A binder for this site on phosphopantetheine adenylyltransferase from Lentisphaerota has a mixed chemical problem to solve. An exposed strand edge offers backbone hydrogen bonds, the helices on either side present hydrophobic side chains that need covering, and charged residues line the rim.

The target sequence is: MKTVLYPGSFDPFTNGHRDLVARAGLLFDQVIVAVAVNSEKSPMFTLEERKELIEKSCADLPHVKVVAFRGLVVDAIEKYNAQAVLRGLRAFSDFEYELQMALMNRSLRRECETIFMMPTLENSYVASRLVKEVAALKGNYRQYVPEVVAEAIEAKLAERRGGND

The starting design, a 65-residue minibinder, is: SKMTIKEAKAEVKEIFEEFENNGVDGDDDILIARPDGSFQIFRRPPGFSSPEELIEEVKKLIEEF

The two are predicted to dock like this:
């Protein structure tokens, strides 16, 4: 069984993330979407909300397992016996950053490959931060995320406006 | 087919230029950073005649992981 680890904050999970997860199933028997536990920034969704949204978004993808991880990506690679790390590239500028991350992981664990996949035209150019910015400006964020995620964003924004936070 | 980091950067830049300028979808393209510091790239145009052929070649490499 060949397993790839897909680490990230996924706040929120986007159509670009789901596209990579689905396409990775063509190469690997299992894709482990590993949600980072520790974050010093203010996430839109709690860890449990992010896990649930990813699970629902990928319910039709039998090769997907969602886990939480703390600490270094290389430790999660070992824990879940992954053969590689999956990263998506949205633009050439992403590659230079992602390359530094891949080299760092290699220096910590020499036996790990990094798989880079390019976006589809339909799912390109959308980072989670941009989704949050569009949502905050009352723009059309729904086109960038799975429907269940779009509904969760709407509910979160309604809570903030109504003082339900 | 292994390449250096400089060669890999040039290939990735070309992929994004084709994507941005000509609307050529690069969604079949796969780049692999190897533990020895080298890179391998699998590109549908000009390298493979079908997505299935590209996927099978990448899977052969993954068996070595």
């Amino acid at each position: 069984m060949k397993t790839v680890l897909y680490p990230g904050s996924f706040d929120p999970f986007t159509n670009g993330h789901r596209d990579l997860v689905a396409r990775a199933g063509l190469l690997f028997d299992q894709v482990i979407v590993a949600v980072a536990v520790n974050s010093e920034k203010s996430p839109m969704f709690t860890l449990e909300e992010r896990k649930e949204l990813i699970e629902k978004s990928c319910a039709d993808l039998p090769h997907v397992k969602v886990v939480a991880f703390r600490g270094l990506v290389v430790d999660a690679i070992e824990k879940y016996n992954a053969q590689a790390v999956l990263r998506g590239l949205r633009a050439f500028s992403d590659f230079e950053y992602e390359l530094q991350m891949a080299l760092m992981n290699r220096s910590l664990r020499r036996e790990c490959e990094t798989i880079f996949m390019m976006p589809t035209l339909e799912n390109s150019y959308v980072a989670s931060r941009l989704v949050k910015e569009v949502a905050a400006l009352k723009g059309n964020y729904r086109q960038y995320v799975p429907e269940v995620v779009a509904e969760a964003i709407e509910a979160k924004l309604a809570e903030r406006r109504g003082g339900n936070d | 087919s292994k390449m250096t980091i400089k060669e890999a950067k040039a290939e990735v830049k070309e992929i994004f230029e084709e994507f941005e300028n000509n609307g050529v979808d690069g969604d079949d393209d796969i780049l692999i950073a190897r533990p020895d510091g080298s890179f391998q790239i699998f590109r549908r145009p000009p390298g493979f005649s079908s997505p299935e052929e590209l996927i099978e070649e990448v899977k052969k490499l993954i068996e070595e992981f």

All structures and outcomes here are a computational model's reading of the interface, and none is an experimental measurement. Each variant is compared with the parent sequence, meaning the best design up to that point, and substitutions are always in the binder.

Changing Val12 to Glu and Asp27 to His gives a variant predicted to bind far more weakly. In the first helix, Val12 lies against target Phe92 and Phe95, whereas glutamate keeps only Phe95. Loop residue His27 adds hydrogen bonds to the target backbone at Pro119 and Leu121. Placing a charge against aromatic rings is the likelier problem, although the substitutions are not tested separately.

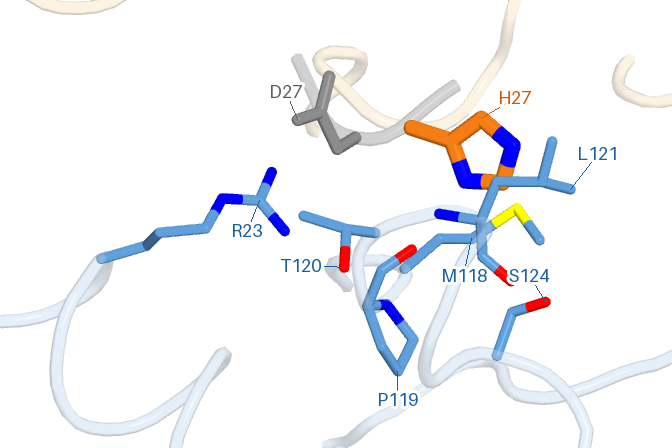
Asp27 to His near target Arg23, Pro119 and Leu121, with the old side chain gray, the new one orange and target residues blue. Only one of the repeated predictions is pictured each time, with dashes for its possible hydrogen bonds; some don't hold up in repeat predictions, and the text doesn't count them.

With Arg34 to Lys and Pro35 to Val, predicted binding is weaker. At the end of the binder's first strand, Arg34 forms a salt bridge with target Glu113, which lysine reduces to a simple contact. In the following loop, Val35 touches target Phe116 but lacks proline's backbone hydrogen bond to target Arg106. Either polar loss could matter.

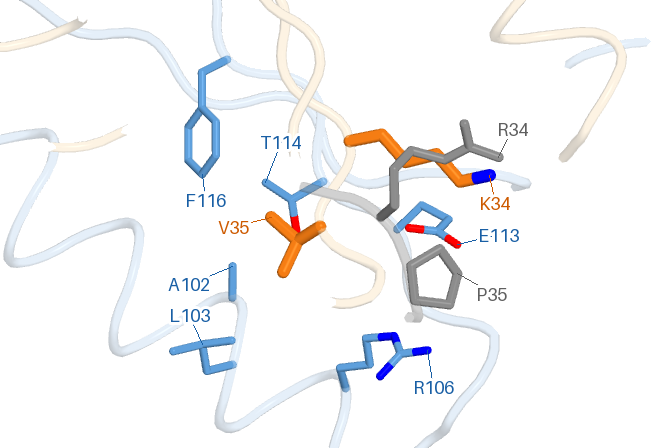
Pro35 to Val and Arg34 to Lys near target Arg106, Glu113 and Phe116, with the old binder laid onto the new pose.

Lys9 to Glu plus Phe16 to Val, both in the first helix, is also predicted to bind more weakly. Phe16 fills a pocket formed by target Leu89 through Phe92, Met118 and Pro119, where valine reaches only Ala91. Glu9 retains target Phe95 and adds Phe92. An underfilled pocket is a plausible cause, though the charge reversal may contribute.

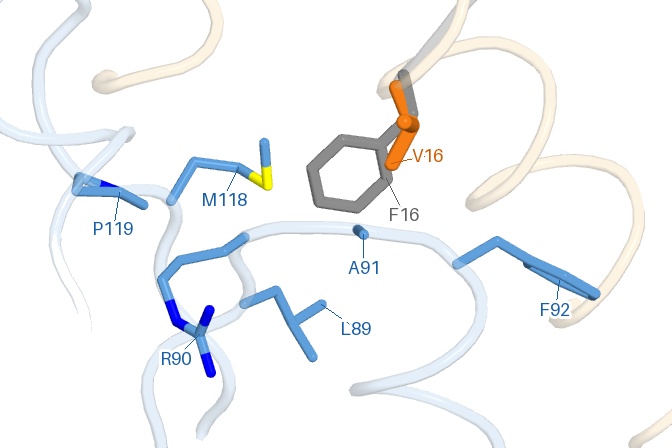
Phe16 to Val beside target Leu89, Ala91, Phe92 and Met118.

Pairing Phe16 to Leu with Asp27 to Tyr leaves predicted binding about the same. Leucine holds on to target Ala91, Phe92 and Met118, while Tyr27 keeps the backbone hydrogen bond to target Arg23 and also rests against that residue. Leucine may fill enough of the pocket, or tyrosine may offset a loss. Neither is kept.

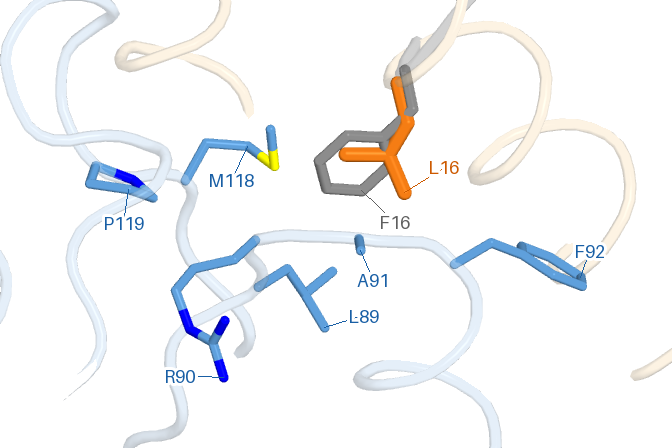
Phe16 to Leu beside target Ala91, Phe92 and Met118.

The single substitution Ala33 to Met yields a design predicted to bind more tightly. This strand position still pairs with the backbone of target Thr114, and its longer side chain now reaches Ala102 on a target helix, which probably buries more hydrophobic surface. Binder Asp25 also gains a hydrogen bond to the backbone of target Leu121, and the backbone of binder Asp36 gains one to target Arg106. Met33 joins the parent sequence.

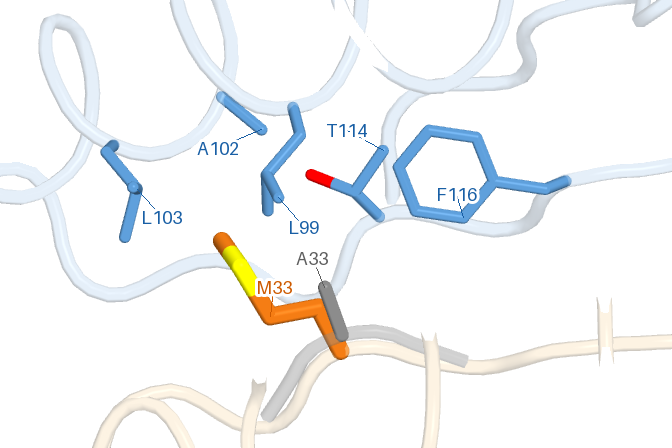
Ala33 to Met with target Ala102, Leu103 and Thr114.

On that background, Phe16 to Tyr with Arg34 to Lys weakens predicted binding. Tyrosine preserves the ring's contacts and adds a hydrogen bond to the backbone of target Leu89, but Lys34 gives up the salt bridge to target Glu113. Both variants containing Lys34 lose that bridge and fare worse, which suggests a preference for arginine without isolating it.

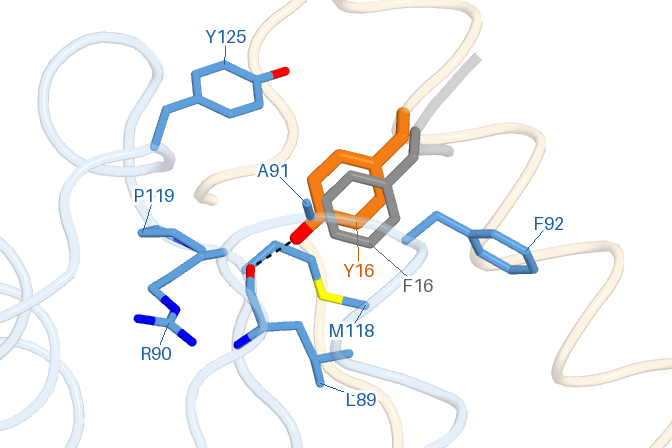
Phe16 to Tyr among target Leu89, Phe92, Met118 and Tyr125.

Ile32 to Pro is predicted to bind far more weakly. Ile32 contacts target Glu113 and Ile115 from between the binder residues that pair with the target strand. The proline variant cannot be placed reliably, so its contacts are unknown. Proline lacks an amide hydrogen and restricts the backbone, so it probably distorts the pairing strand.

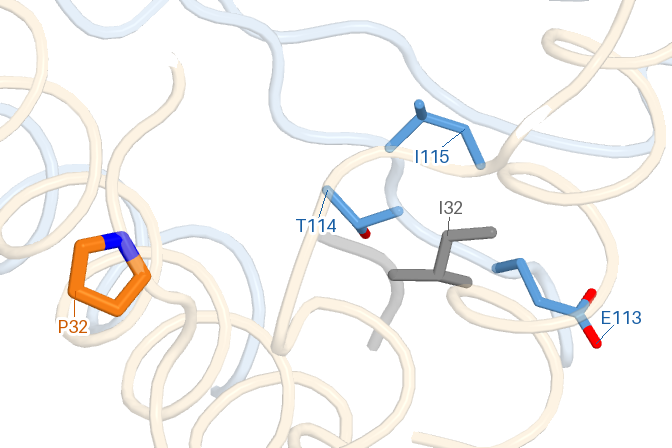
Ile32 to Pro by target Glu113, Thr114 and Ile115, with the variant laid onto the earlier design's pose.

In the second helix, Ile62 to Met makes no appreciable difference to predicted binding. Both side chains meet target Lys2, Leu27 and Phe28, so flexible methionine seems an adequate stand-in. A backbone hydrogen bond to target Lys2 appears, while binder Phe65 loses target Ala84. The parent sequence keeps isoleucine.

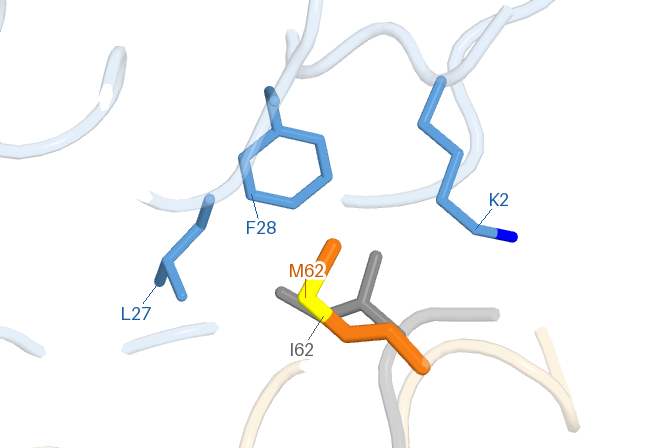
Ile62 to Met against target Lys2, Leu27 and Phe28.

Combining Phe16 to Met with Leu31 to Val lowers predicted affinity. Methionine touches the same pocket residues as phenylalanine. Val31 maintains strand pairing with target Phe116 but no longer reaches Phe95, and binder Asp25 loses its hydrogen bond to target Leu121. The contacts do not establish which substitution is responsible.

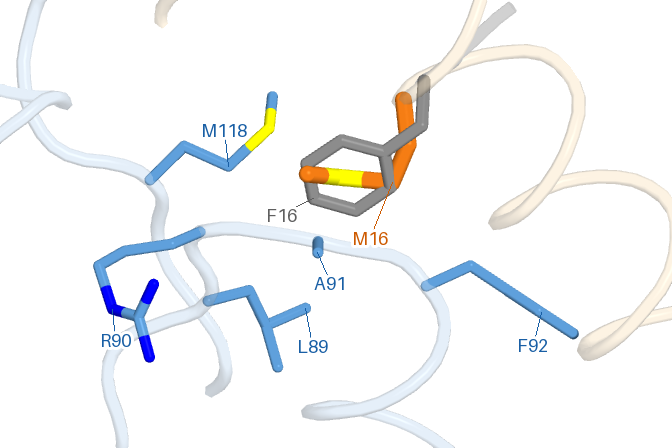
Phe16 to Met among target Leu89, Phe92 and Met118.

A variant carrying Pro35 to Glu and Gly37 to Leu is predicted to bind about as well as the parent sequence, and is not kept. Glu35 adds a backbone hydrogen bond to target Glu113 but brings like charges together. Leu37, on the second strand, leans on target Arg106, while binder Asp36 loses its bond to that arginine. Gains and costs may cancel.

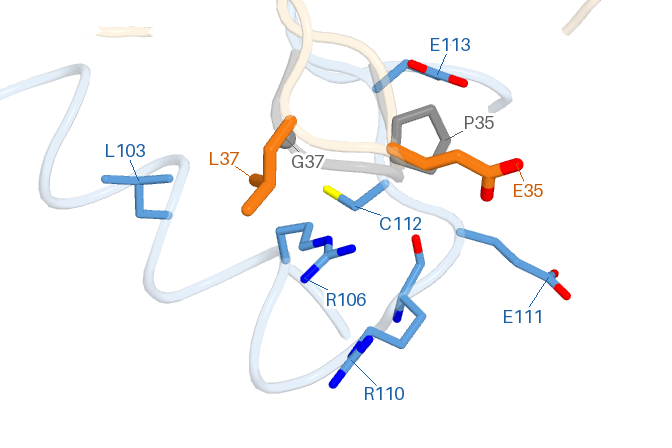
Pro35 to Glu and Gly37 to Leu near target Arg106, Glu111 and Glu113.

Leu31 to Ile together with Pro35 to Lys is predicted to bind more tightly. Like glutamate, Lys35 bonds through its backbone to target Arg106 and Glu113, but it lays a positive side chain along target Glu111, Cys112 and Glu113, plausibly a better match. Ile31 stays paired with target Phe116 and loses Phe95, which binder Phe39 picks up. Both substitutions are carried forward, their individual shares unknown.

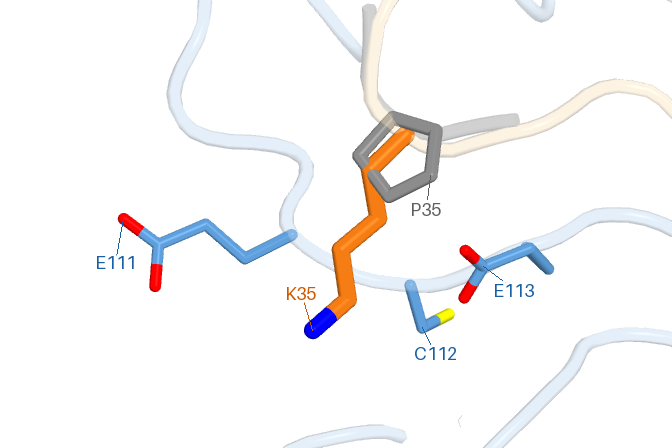
Pro35 to Lys alongside target Glu111, Cys112 and Glu113.

When Ile31 to Met is combined with Asp36 to Tyr, predicted binding becomes far weaker. Both positions keep their contacts, with target Phe116 and Arg106 respectively, so nothing local explains the size of the drop. Elsewhere, binder Asp27, Ile30 and Phe65 lose target Arg23, Leu27 and Ile115 respectively, perhaps reflecting a broader shift in fit.

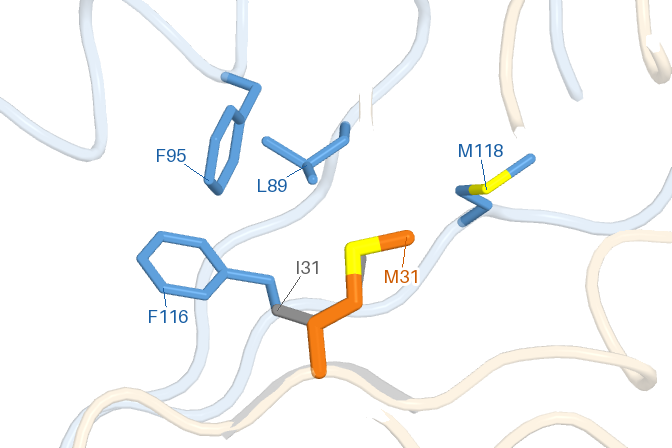
Ile31 to Met near target Phe95, Phe116 and Met118.

Asp29 to Asn and Ile30 to Met, both in the first strand, tighten predicted binding. Ile30 touches only target Leu27, whereas methionine spans Leu27, Ile115 and Met117. Asn29 merely grazes the target, and the backbone hydrogen bond to target Arg23 passes from binder Asp27 to Gly26. Wider hydrophobic coverage is a reasonable explanation, though removing a charge may help too. Both enter the parent sequence.

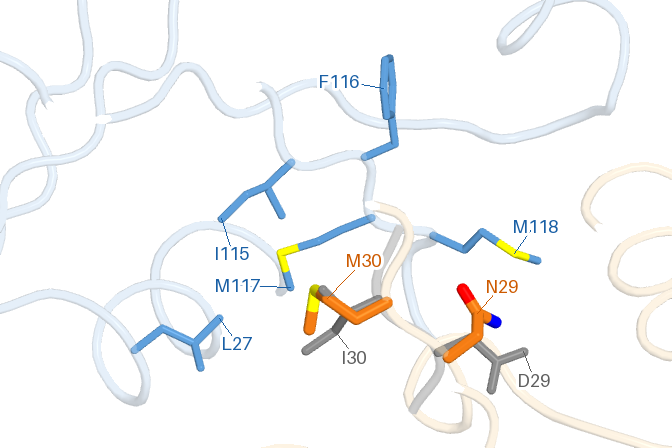
Ile30 to Met and Asp29 to Asn with target Leu27, Ile115, Met117 and Met118.

Lys6 to Glu with Ser50 to Thr leaves predicted affinity essentially unchanged. That fits their locations, in the first helix and a loop, where neither old nor new residues make lasting contact with the target. The parent sequence stays as it is.

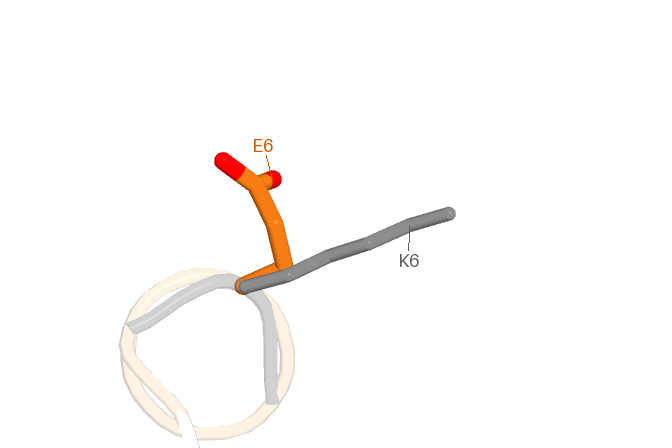
Lys6 to Glu, with no target residue close enough to draw.

The loop substitutions Met3 to Leu and Gly26 to Leu give weaker predicted binding. Position 3 stays out of the interface. Binder Leu26 reaches target Met118, but glycine's backbone hydrogen bond to target Arg23 disappears, as does binder Phe19's contact with that methionine.

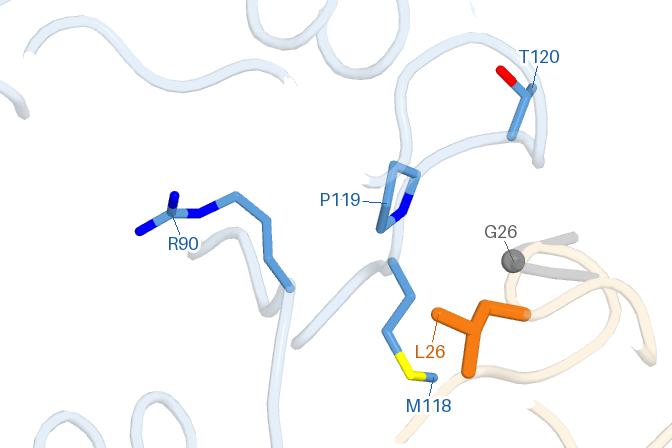
Gly26 to Leu near target Arg90, Met118, Pro119 and Thr120.

Gly26 to Leu alone is likewise predicted to bind more weakly, so the loss does not require a change at position 3. Again the bond to target Arg23 is traded for contact with Met118, and binder Asp25 loses contacts with target Thr120 and Leu121. Glycine probably permits a loop shape that leucine disfavors.

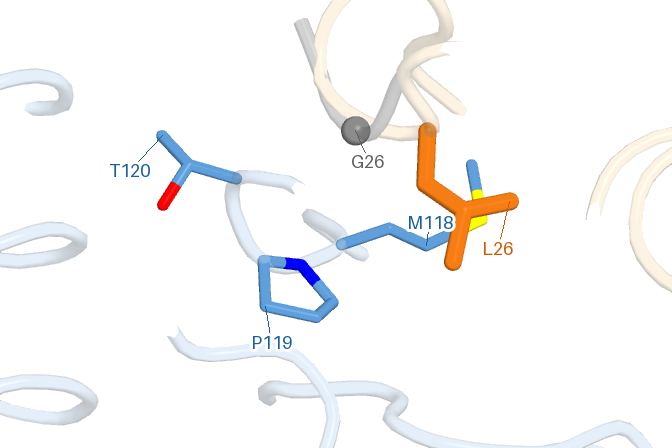
Gly26 to Leu beside target Met118, Pro119 and Thr120.

Predicted affinity falls with Val58 to Ala. Valine sits against target Leu27 from the binder's second helix, and alanine scarcely reaches it. Binder Met30 and Phe39 also lose target Met117 and Phe116 respectively, suggesting that the smaller side chain loosens packing beyond its own position.

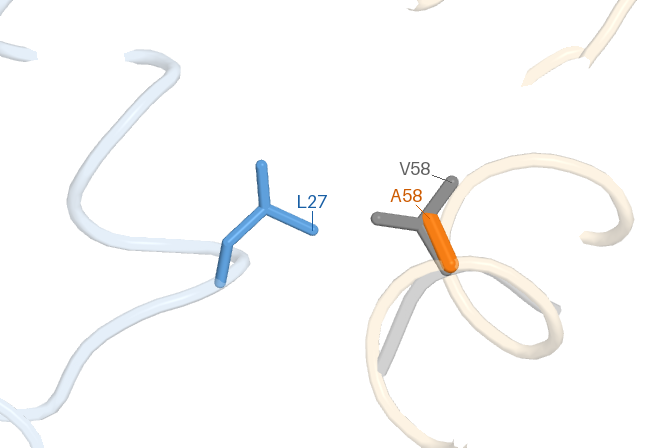
Val58 to Ala opposite target Leu27.

The Asp25 to Leu variant is predicted to bind more weakly. Aspartate lies along target Thr120 and Leu121 and hydrogen bonds to the latter's backbone. A leucine side chain cannot make that bond and hardly meets the target. Binder Gly26 also loses its bond to target Arg23, so aspartate may help position the whole loop.

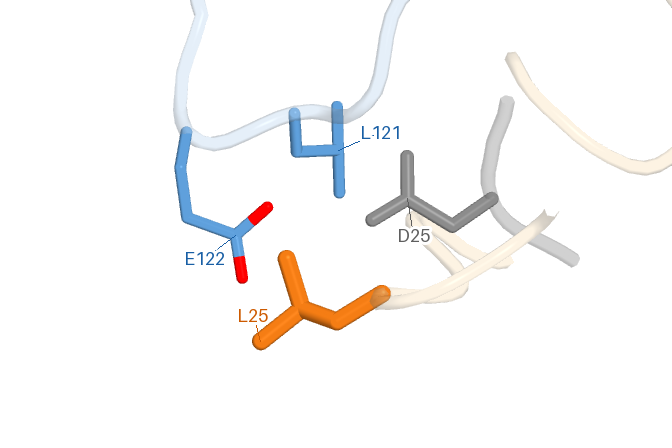
Asp25 to Leu near target Leu121 and Glu122, with the old binder laid onto the new pose.

Changing Ile62 to Phe results in weaker predicted binding. The ring keeps target Phe28 and gains Ile115, but leaves Lys2 and Leu27, while binder Phe65 loses target Ala84 and Glu113. Since methionine is tolerated here, the ring's rigid bulk is the likely difficulty.

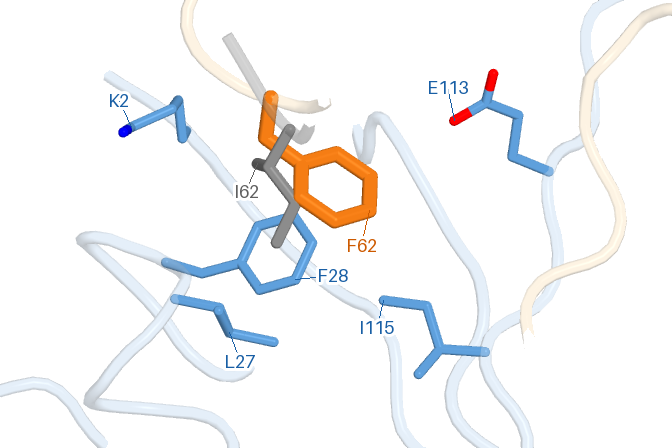
Ile62 to Phe among target Lys2, Leu27, Phe28 and Ile115.

The best design overall combines Asp29 to Asn, Ile30 to Met, Leu31 to Ile, Ala33 to Met and Pro35 to Lys. It is predicted to bind far more tightly than the starting design, with a confidently modelled interface.

Its sequence is: SKMTIKEAKAEVKEIFEEFENNGVDGDDNMIIMRKDGSFQIFRRPPGFSSPEELIEEVKKLIEEF

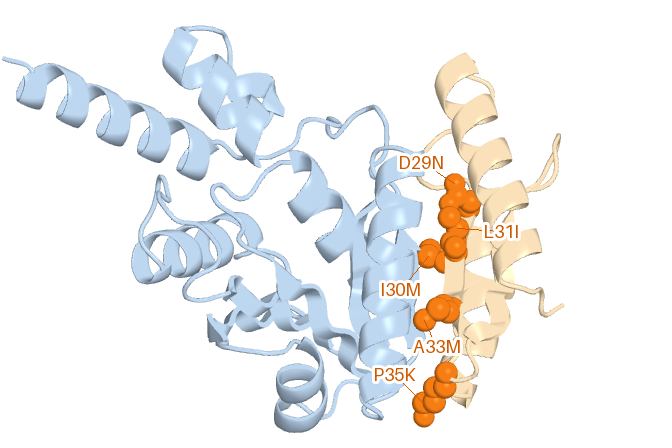
The final complex, with the target pale blue, the binder pale orange and side chains that differ from the start as orange spheres.

For this target, the predictions favor a binder strand whose positions 31 and 33 pair with the backbone of target Phe116 and Thr114. Long, flexible hydrophobic side chains suit that strand: Met33 reaches target Ala102, and Met30, tested only alongside Asn29, spans target Leu27, Ile115 and Met117. At its end, the favored designs place Arg34 and Lys35 against the acidic patch around target Glu113.

On one flank, the predictions favor hydrophobic Val12 against target Phe92 and Phe95, and phenylalanine, or possibly leucine, at binder position 16. On the other, they favor Val58 and isoleucine or methionine at 62 to cover target Leu27. The binder loop does best with Asp25 and Gly26, which supply hydrogen bonds.

The clearest things to avoid are proline at 32, leucine at 25 or 26, alanine at 58 and phenylalanine at 62. Paired substitutions also cast doubt on a charge at 12, a small side chain at 16, lysine at 34, and the combinations of Met16 with Val31 and Met31 with Tyr36.